# An antibody Fv at the surface of a BRCT domain

The target is a BRCT domain-containing protein from Spirochaetota: MPEFHYFSGKNILFTGKFKNMNRYEAAQKVVNRGGKCYNHYWRGIDMLIAGDNKGKISRKLKIAIEKGIEVISEQDLYKYILLY

The starting antibody Fv is: VH: DVQLQESGPSLVKPSQTLSLTCSVTGDAVENYYWSWIRKFPGNRLEYMGYVLSPRRTYYNPSLKSRISITRDTSKNQYYLDLNSVTTEDTATYYCANGGLYYWGQGTLVTVSA VL: DIVLTQSPATLSVTPGNSVSLSCRASQSVLRSLHWYQQKSHESPRLLIKAASSLESGIPSRFSGSGSGTDFTLSINSVETEDFGMYFCQQDFNLPWTFGGGTKLEIK

The predicted pose of the binder on its target:
């Protein structure tokens, strides 16, 4: 998948802890690729990027599942930022 | 603290469906995603898949056509169904949460005629 | 699939000595490499998360290092309760995979 187009124009929410970068670093990678990062869910959120929460489903992840919002993993994030 | 316990038959005939239950205590099953892992004779471990929600599952491609992982929030359980088993499916089966932090004790399932 | 190769297959050690166990990945997994202990008739126990993060309740004699393709689990001053199997596991790419294990046994 083309990685620049994947994040471009998307409203992105983070949850959980990443193993290989912190949330600030991850947010910068998304912004540099045309995405926008938010602290709270709102109806315009397009995507949740989910890190580790010791296997527990966070409140943000529950909302994303309920609303049918696309969820990607830390591994998927790396594919989109490293493979373009 | 989350605790997991596998249950089900210890012996299954070839071509049948292996069905296992994982009973979860200490927290609600809907608060975690849940995995099945198996350990073959000879200590080889294989990740089988997970369930996050009814429509959000992953199955190892080696098992994709045979495997189903589901959950029941009213019973606080999740399940493994493995269709069309052969003797090569003889293993110890573990339930675990999705991050593999909490594991059950494991249950040995032998597939034999 | 990402193959994790553990070496040695068996490691004999006298209690009180220190050992290192190797895990090599067929491609980079960054720090998405975890270590488990499994004693006879027990379930796996998580020791180290994300290459080097020691899990709560695990003795400080255990430590992990490495990133990319080469990882090491170190045990300083091995104790008798440490004997058993050790597995590395990656969750960088699906399917998640395990190493073949290293058996730590008394010399």
């Amino acid at each position: 998948m083309p990685e620049f187009h994947y994040f471009s124009g998307k409203n992105i929410l983070f949850t959980g802890k990443f193993k290989n970068m912190n949330r600030y670093e991850a947010a910068q990678k998304v912004v540099n690729r045309g995405g926008k990062c938010y602290n709270h869910y709102w109806r315009g959120i397009d995507m949740l990027i989910a890190g580790d929460n010791k296997g527990k489903i966070s409140r943000k992840l529950k909302i994303a599942i309920e609303k049918g919002i696309e969820v990607i993993s830390e591994q998927d994030l790396y594919k989109y930022i490293l493979l373009y | 603290d989350v605790q997991l316990q596998e249950s089900g038959p210890s012996l299954v005939k070839p071509s049948q469906t292996l069905s296992l239950t994982c009973s979860v205590t200490g927290d609600a099953v809907e608060n975690y995603y849940w995995s099945w892992i198996r350990k073959f004779p000879g200590n080889r471990l294989e990740y089988m898949g997970y369930v996050l929600s009814p429509r959000r599952t992953y199955y190892n491609p080696s098992l994709k056509s045979r495997i189903s992982i589901t959950r029941d929030t009213s019973k606080n359980q999740y399940y493994l169904d493995l269709n069309s088993v052969t003797t090569e499916d003889t293993a110890t089966y573990y339930c675990a949460n999705g991050g593999l932090y909490y594991w059950g004790q494991g249950t040995l399932v032998t597939v034999s005629a | 699939d990402i193959v994790l190769t553990q070496s040695p297959a068996t490691l004999s050690v006298t209690p009180g000595n220190s050992v290192s166990l190797s895990c090599r990945a067929s491609q980079s997994v960054l720090r998405s490499l975890h270590w488990y202990q499994q004693k006879s008739h027990e379930s796996p126990r998580l020791l180290i998360k994300a290459a080097s993060s020691l899990e709560s309740g695990i003795p400080s004699r255990f430590s992990g290092s490495g990133s990319g393709t080469d990882f090491t689990l170190s045990i300083n001053s091995v104790e008798t309760e440490d004997f058993g199997m050790y597995f590395c596991q990656q969750d960088f790419n699906l399917p998640w995979t395990f190493g073949g294990g290293t058996k730590l046994e008394i010399k």

Numbering runs sequentially along each chain, without an antibody numbering scheme. Antibody residues are marked heavy or light, and all others belong to the target.

At the start, the heavy chain meets the target's loop from Asp52 to Ile57 and the helical residues Lys62 and Ile65. The light chain meets Lys19 and Asn20 on another loop, and Gln75 and Tyr78 on a helix. All structures and outcomes here come from a structure prediction model, and real binding may differ.

## Contacts across both chains

Round 1 changes heavy arginine 56 to proline and light phenylalanine 92 to tryptophan. Heavy Arg56 packs against Ile65 and hydrogen-bonds to the Ile69 backbone, while light Phe92 rests on Tyr78. How does the variant's affinity compare with the starting design's?

Prediction: It falls short. The model finds no reliable placement. Proline cannot supply arginine's hydrogen bond and may distort the loop, but neither substitution is tested alone.

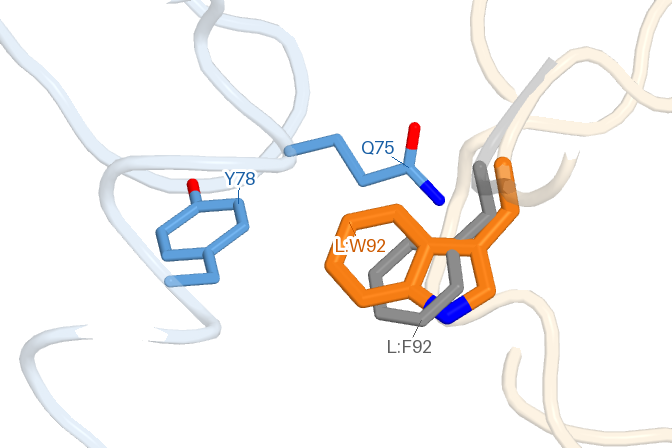
Light phenylalanine 92 to tryptophan near Gln75 and Tyr78, with the old side chain gray, the new one orange and target residues blue. Throughout, dashed lines are the polar contacts of just the one model drawn; the discussion ignores those that don't recur across predictions.

Round 2 changes heavy tyrosine 101 to tryptophan and light serine 32 to leucine. Heavy Tyr101 lies against Asp52 and Lys54, hydrogen-bonding to the former. Light Ser32 touches Lys19 and hydrogen-bonds to Asn20. Does the variant bind more tightly?

Prediction: No, far less tightly. Its pose is uncertain. Both substitutions remove a bonding hydroxyl and add bulk, and either could be responsible.

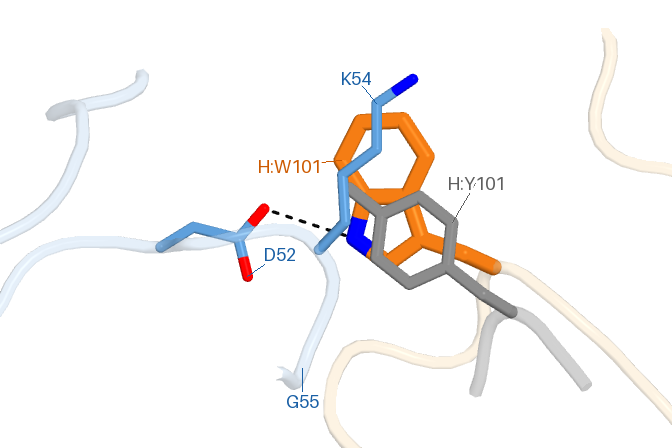
Heavy tyrosine 101 to tryptophan, beside Asp52, Lys54 and Gly55.

Round 3 changes heavy arginine 56, which reaches Ile65 and Ile69, to valine, and light leucine 30, which touches Asn20, to threonine. What is the impact on binding strength?

Prediction: It decreases. Heavy Val56 keeps no consistent contact. Light Thr30 hydrogen-bonds to Asn20, but light Ser32 loses its own bond there, so the new bond may be only an exchange.

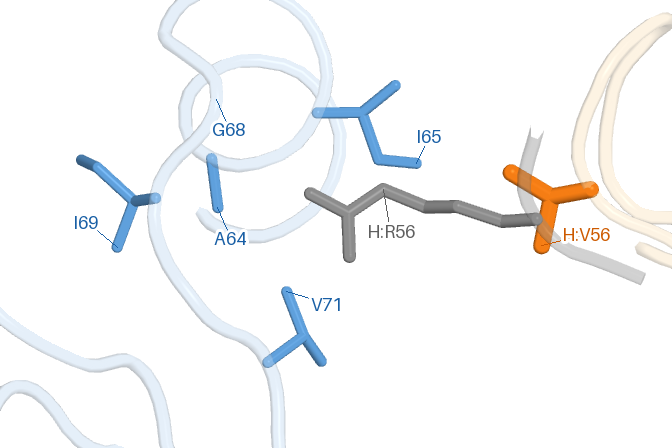
Heavy arginine 56 to valine, near Ala64, Ile65 and Ile69.

Round 4 changes heavy asparagine 97 to valine and light aspartate 91 to tyrosine. Heavy Asn97 hydrogen-bonds to the Lys54 backbone, and light Asp91 forms a salt bridge with Lys19. Is binding better afterward?

Prediction: Better, yes, and both substitutions carry forward. Heavy Val97 packs against Gly55 and light Tyr91 against Gln75, which also gains a hydrogen bond from light Ser32. Light Lys49 now lies near the like charges of Lys19 and Lys54. The new packing may outweigh this repulsion and the lost polar contacts, which are often worth little when exposed to water.

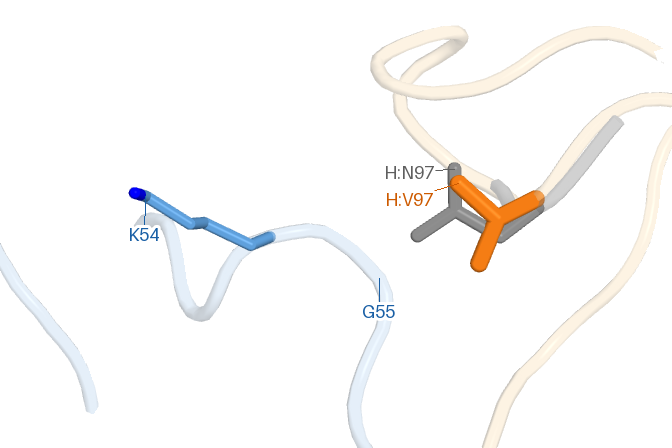
Heavy asparagine 97 to valine, beside Lys54 and Gly55.

## The heavy chain along the Gly55 loop, and light-chain contacts

Round 5 changes heavy arginine 56 to tyrosine and heavy valine 97 back to asparagine. The arginine now bonds to the backbones of Ala64 and Ile69, and the valine sits on Gly55. Would this pair hold the target more firmly than the best design so far?

Prediction: No, much less firmly. No dependable pose emerges. Losing the valine's packing or fitting a rigid ring at heavy 56 could each contribute.

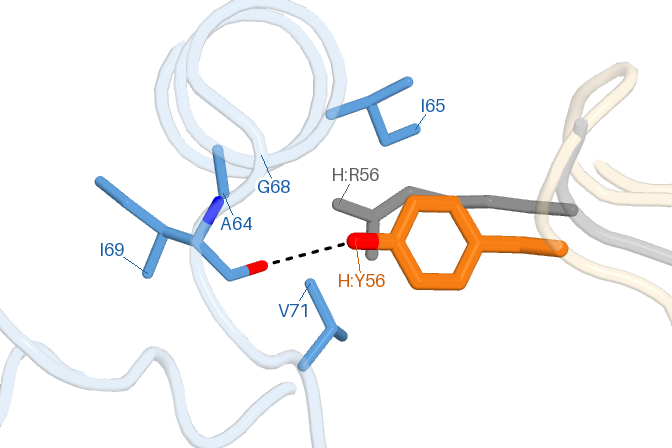
Heavy arginine 56 to tyrosine, near Ala64, Ile65 and Ile69.

Round 6 changes heavy tyrosine 33 to tryptophan and light leucine 30 to valine. Heavy Tyr33 covers Gly55 and shares a backbone hydrogen bond with it, while light Leu30 now touches Tyr78. Does this leave binding better or worse?

Prediction: Better, and both are kept. Heavy Trp33 preserves the Gly55 contacts. Light Val30 touches Asn20 as well as Tyr78, light Phe92 gains packing on Tyr78, and light Lys49 is no longer close to Lys19. Glycine leaves its backbone exposed, which plausibly suits a broad ring, though the gain belongs to the pair.

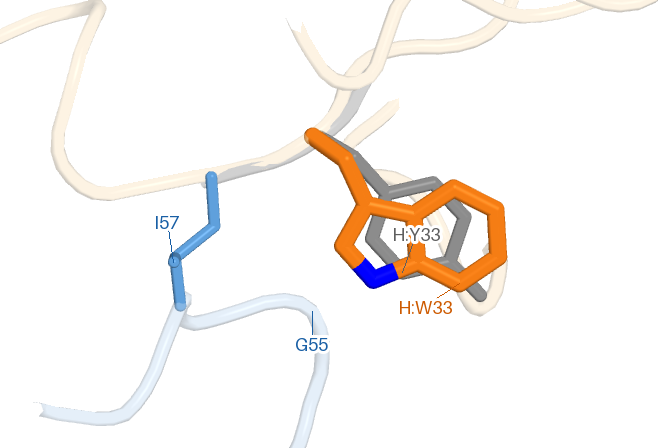
Heavy tyrosine 33 to tryptophan, beside Gly55 and Ile57.

Round 7 changes heavy glycine 99, which grazes Gly55, to asparagine, and light tyrosine 91, which packs against Gln75, to phenylalanine. How does affinity compare with the best design so far?

Prediction: It falls far short. The model cannot settle on a complex. A side chain at heavy 99 may crowd the loop, or the light tyrosine's hydroxyl may matter in a way its contacts do not show.

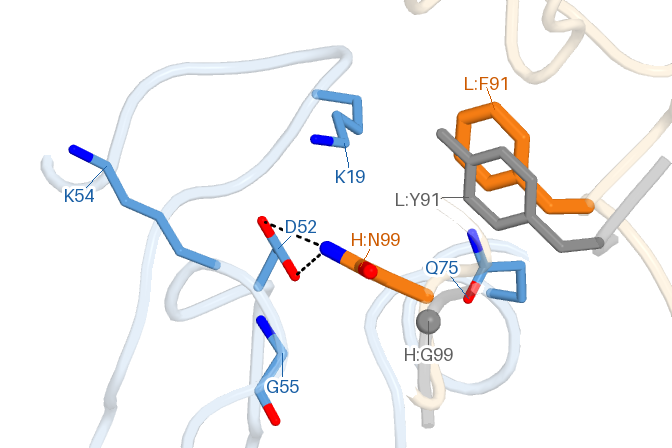
Light tyrosine 91 to phenylalanine and heavy glycine 99 to asparagine, with Lys19, Asp52, Lys54, Gly55 and Gln75.

Round 8 changes heavy glutamate 30 to phenylalanine, light arginine 31 to phenylalanine, light serine 53 to alanine and light phenylalanine 92 to leucine. The first two sit at the fringe of the interface. Light Ser53 hydrogen-bonds to Lys19, and light Phe92 spans Gln75, Tyr78 and Lys79. Is the variant a tighter binder?

Prediction: No, a much weaker one. Heavy Phe30 stays peripheral and light Phe31 meets Asn20. Light Ala53 loses the Lys19 bond, while light Leu92 and light Val30 both lose Tyr78. These combined losses probably outweigh the new contact.

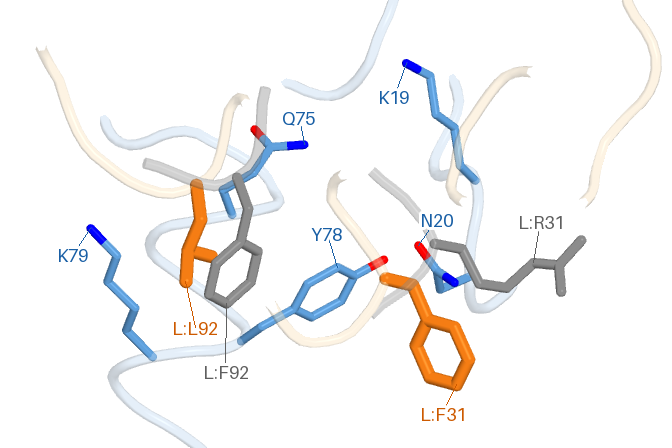
Light phenylalanine 92 to leucine and light arginine 31 to phenylalanine, with Lys19, Asn20, Gln75, Tyr78 and Lys79.

Round 9 changes heavy glycine 98, which skims Gly55, to asparagine, and light serine 53, a partner of Lys19, to glycine. What happens to binding strength?

Prediction: It drops sharply. The placement is unreliable. Crowding beside Gly55 and loss of the serine hydroxyl are both plausible causes.

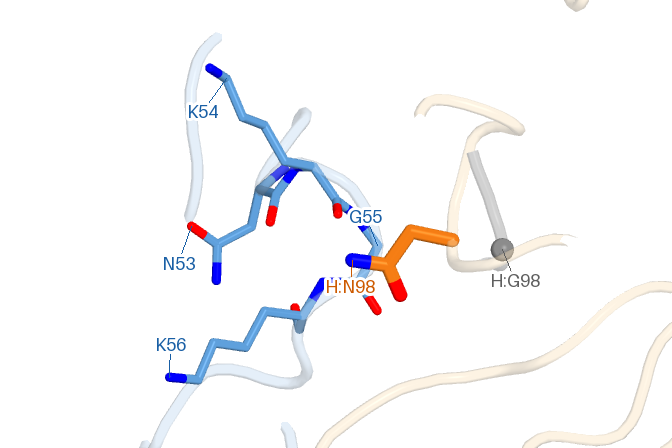
Heavy glycine 98 to asparagine, laid onto the earlier design's pose near Lys54, Gly55 and Lys56.

## Rings and charges at the loop and helices

Round 10 changes heavy tyrosine 32 to aspartate and light phenylalanine 92 to arginine. The tyrosine lies on Gly55 and Lys56, and the phenylalanine on Gln75, Tyr78 and Lys79. Is binding improved?

Prediction: No, it is far worse. The model offers no trustworthy pose. Two packing rings are gone, and light Arg92 might also repel Lys79.

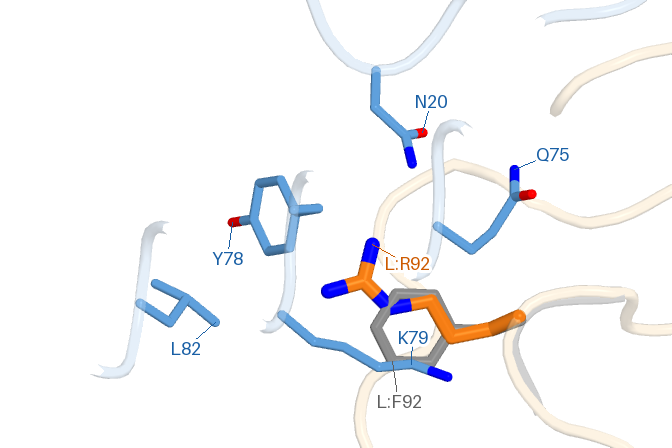
Light phenylalanine 92 to arginine, laid onto the earlier design's pose near Gln75, Tyr78 and Lys79.

Round 11 changes light alanine 50, which touches Lys19, to aspartate, and light phenylalanine 92, on that same helix, to tryptophan. Would the antibody hold on more firmly?

Prediction: No, about as firmly as before, and neither is kept. Light Asp50 adds a salt bridge to Lys19, light Trp92 reproduces the phenylalanine's contacts, and light Val30 loses Asn20. The bridge may only repay the cost of shedding water. Tryptophan seems tolerated here, which casts suspicion on the proline in round 1.

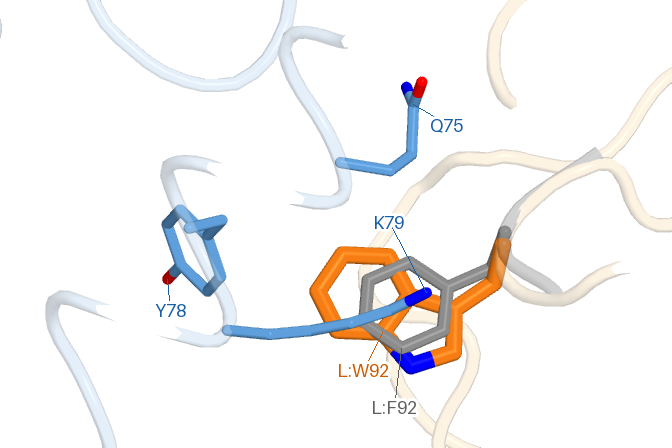
Light phenylalanine 92 to tryptophan, against Gln75, Tyr78 and Lys79.

Round 12 changes heavy tryptophan 33, which covers Gly55, to threonine, and heavy tyrosine 101, which meets Asp52 and Lys54, to glutamate. Is binding better or worse?

Prediction: Much worse. No clear pose results. Threonine offers little covering surface, and glutamate would bring a negative charge toward Asp52.

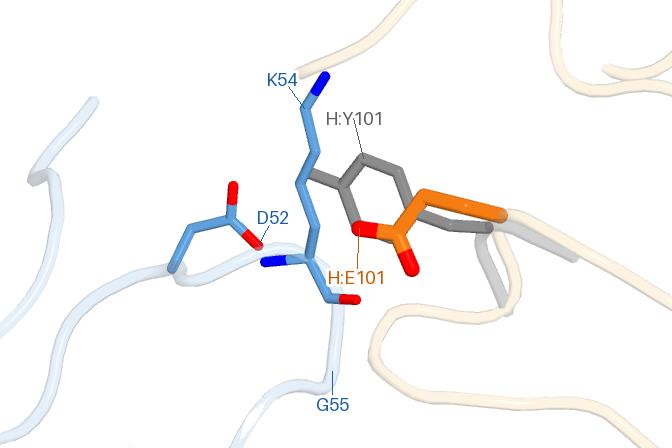
Heavy tyrosine 101 to glutamate, laid onto the earlier design's pose beside Asp52, Lys54 and Gly55.

Round 13 changes heavy arginine 56 to tyrosine and light asparagine 93 to glycine. The arginine still bonds to the Ala64 and Ile69 backbones, and the asparagine to Lys79. How does the variant's affinity compare?

Prediction: It falls well below the best design so far. Its position is unresolved. Heavy Tyr56 is shared with round 5, which suggests a poor fit, although the lost asparagine could also matter.

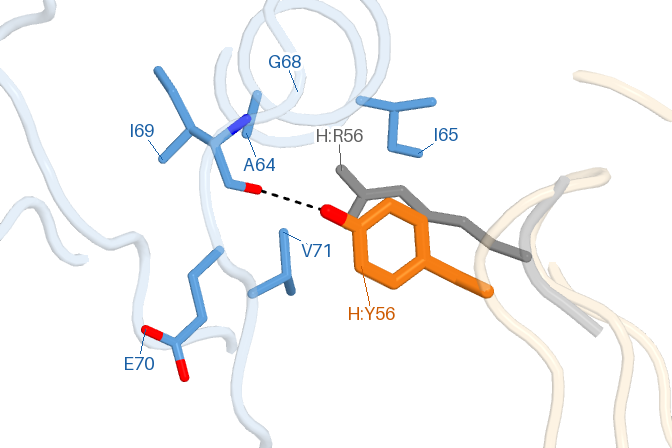
Heavy arginine 56 to tyrosine, with Ala64, Ile65, Ile69 and Glu70.

Round 14 changes heavy glutamate 30 to methionine, heavy arginine 56 to lysine, light arginine 31 to tyrosine and light serine 32 to phenylalanine. Heavy Glu30 brushes Ile57 and Lys62, and heavy Arg56 holds its backbone bonds. Light Arg31 hardly reaches Lys19 and Asn20, while light Ser32 bonds to Gln75. Does this variant bind more tightly?

Prediction: Yes, more tightly, and all four carry forward. Light Tyr31 packs against Lys19, Asn20, Glu74 and Tyr78, hydrogen-bonding to the last two. Light Phe32 covers Glu74, Gln75 and Tyr78. Lys19 gains bonds from light Ser52 and the light Ala50 backbone, and light Tyr91 trades its Gln75 packing for a backbone bond.

The two rings are the likeliest source of the gain, since heavy Met30 remains marginal and heavy Lys56 has no lasting contact. The heavy arginine's bonds are evidently dispensable in this combination.

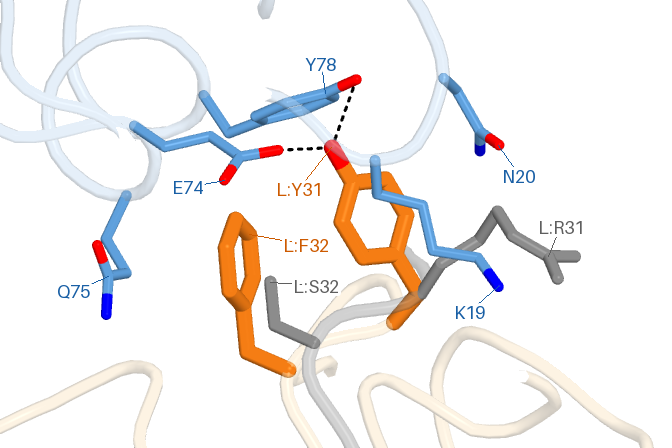
Light arginine 31 to tyrosine and light serine 32 to phenylalanine, among Lys19, Asn20, Glu74, Gln75 and Tyr78.

## Around Ile57, Lys19 and Gln75

Round 15 changes heavy tryptophan 33, now touching Gly55 and Ile57, to phenylalanine, and heavy tyrosine 101, the partner of Asp52, to glutamate. What is the effect on binding strength?

Prediction: It decreases greatly. The pose is again doubtful. Keeping a ring at heavy 33 does not avert the result of round 12, which points toward the shared glutamate without isolating it.

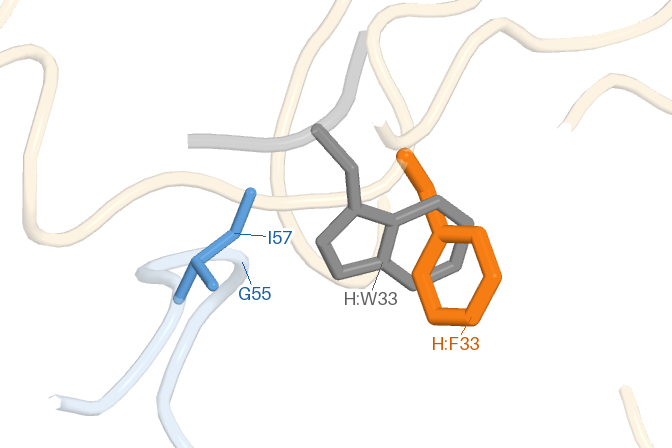
Heavy tryptophan 33 to phenylalanine, laid onto the earlier design's pose beside Gly55 and Ile57.

Round 16 changes heavy tryptophan 33 to proline, heavy serine 53 to threonine, heavy valine 97 to isoleucine and light serine 52 to asparagine. Heavy Trp33 and heavy Val97 pack against Gly55, heavy Ser53 grazes Ile65, and light Ser52 bonds to Lys19. Is binding better?

Prediction: No, far worse. The model cannot place the antibody with confidence. Proline is a natural suspect among the four, as it lacks both the aromatic surface and a backbone NH for hydrogen bonding.

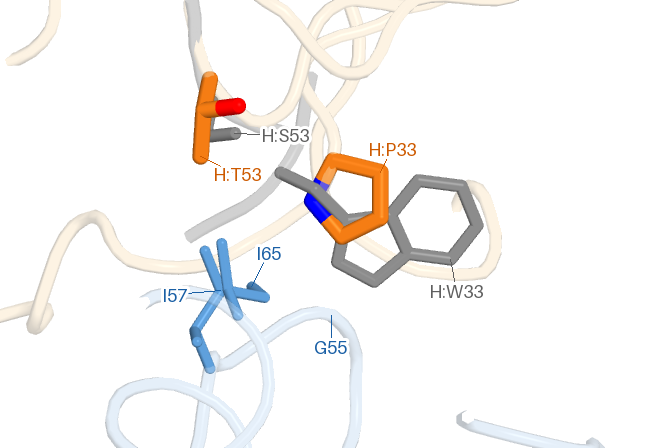
Heavy tryptophan 33 to proline and heavy serine 53 to threonine, laid onto the earlier design's pose with Gly55, Ile57 and Ile65.

Round 17 changes heavy serine 53, at the edge of Ile65, to phenylalanine, and light serine 52, bonded to Lys19, to tryptophan. Would these give a firmer hold?

Prediction: No, a much looser one. Heavy Phe53 packs against Lys62 and Ile65, and light Trp52 against Asn20. However, heavy Asn31 loses its Lys62 bond, and Lys19 loses its bonds to light positions 50, 52 and 53. The added bulk appears to displace more valuable polar contacts.

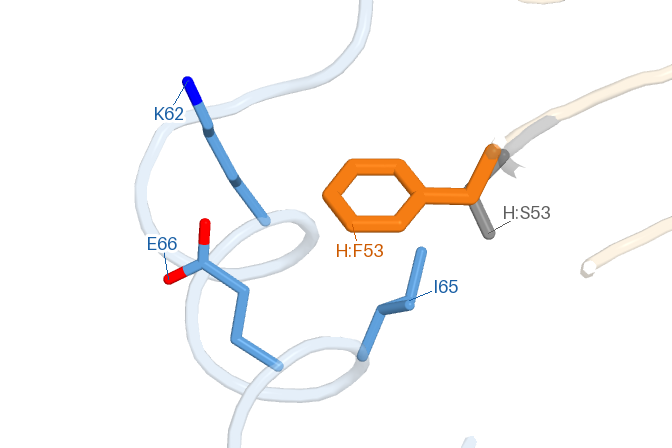
Heavy serine 53 to phenylalanine, near Lys62, Ile65 and Glu66.

Round 18 changes light phenylalanine 32 to serine and light tyrosine 91 to aspartate, restoring both starting residues. The phenylalanine covers Glu74, Gln75 and Tyr78, and the tyrosine's backbone bonds to Gln75. Does binding end up better or worse?

Prediction: Far worse. Light Ser32 holds only Gln75, and light Asp91 scarcely reaches it, without recovering the Lys19 salt bridge. Light Tyr31 loses both hydrogen bonds, despite being unchanged, and a new bridge from light Glu55 to Lys54 does not compensate. The neighboring rings seem to work as a unit.

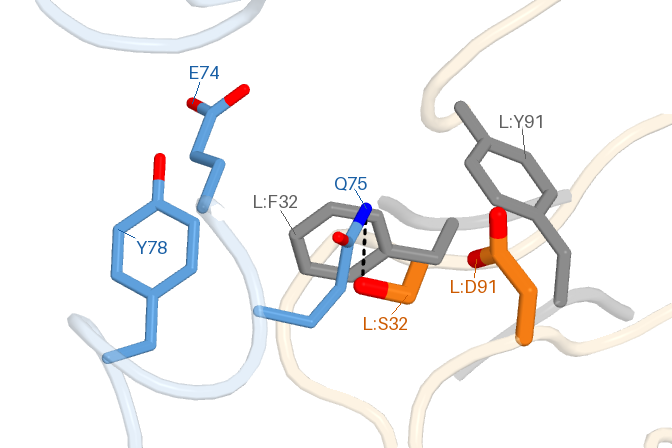
Light phenylalanine 32 to serine and light tyrosine 91 to aspartate, beside Glu74, Gln75 and Tyr78.

## The whole interface

The best design overall comes from round 14 and includes the substitutions of rounds 4 and 6. It is predicted to bind far better than the start, with moderate confidence in the modelled interface.

Its sequence is: VH: DVQLQESGPSLVKPSQTLSLTCSVTGDAVMNYWWSWIRKFPGNRLEYMGYVLSPRKTYYNPSLKSRISITRDTSKNQYYLDLNSVTTEDTATYYCAVGGLYYWGQGTLVTVSA VL: DIVLTQSPATLSVTPGNSVSLSCRASQSVVYFLHWYQQKSHESPRLLIKAASSLESGIPSRFSGSGSGTDFTLSINSVETEDFGMYFCQQYFNLPWTFGGGTKLEIK

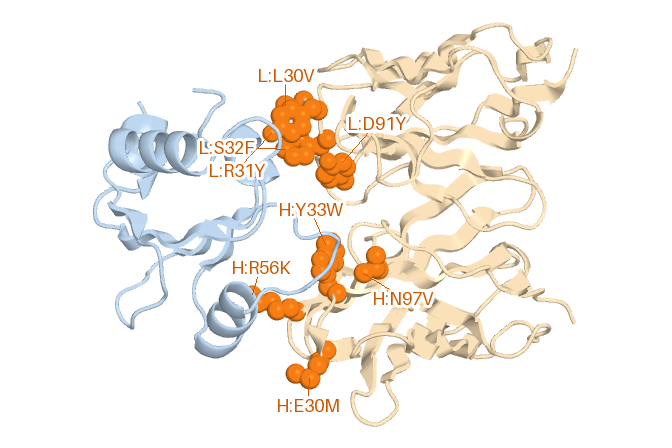
The final complex, with the target pale blue, the antibody pale orange and side chains that differ from the start as orange spheres.

Along the target's Asp52 to Ile57 loop, the predictions favor close packing and backbone pairing. Heavy Tyr32, Trp33 and Val97 surround Gly55, and heavy Asn31 bonds to the Ile57 backbone and Lys62. Heavy Tyr101 offers Asp52 a neutral hydrogen-bond donor, heavy Asp27 pairs with Lys56, and heavy Leu52 covers Ile57 and Ile65.

On the helix from Glu74 to Lys79, they favor aromatic side chains at light 31, 32, 91 and 92, with a bonding hydroxyl at light 31 and light Asn93 reaching Lys79. Around Lys19 they favor small residues, namely light Ala50, Ser52 and Ser53, and an added salt bridge brings no evident gain.

The predictions disfavor variants that add side chains at heavy 98 or 99, replace heavy Tyr101, put proline at heavy 33 or 56 or tyrosine at heavy 56, crowd heavy 53 and light 52, or trade packing rings for small or charged residues. Because every round combines substitutions, these preferences are firmer for the combinations than for any single position.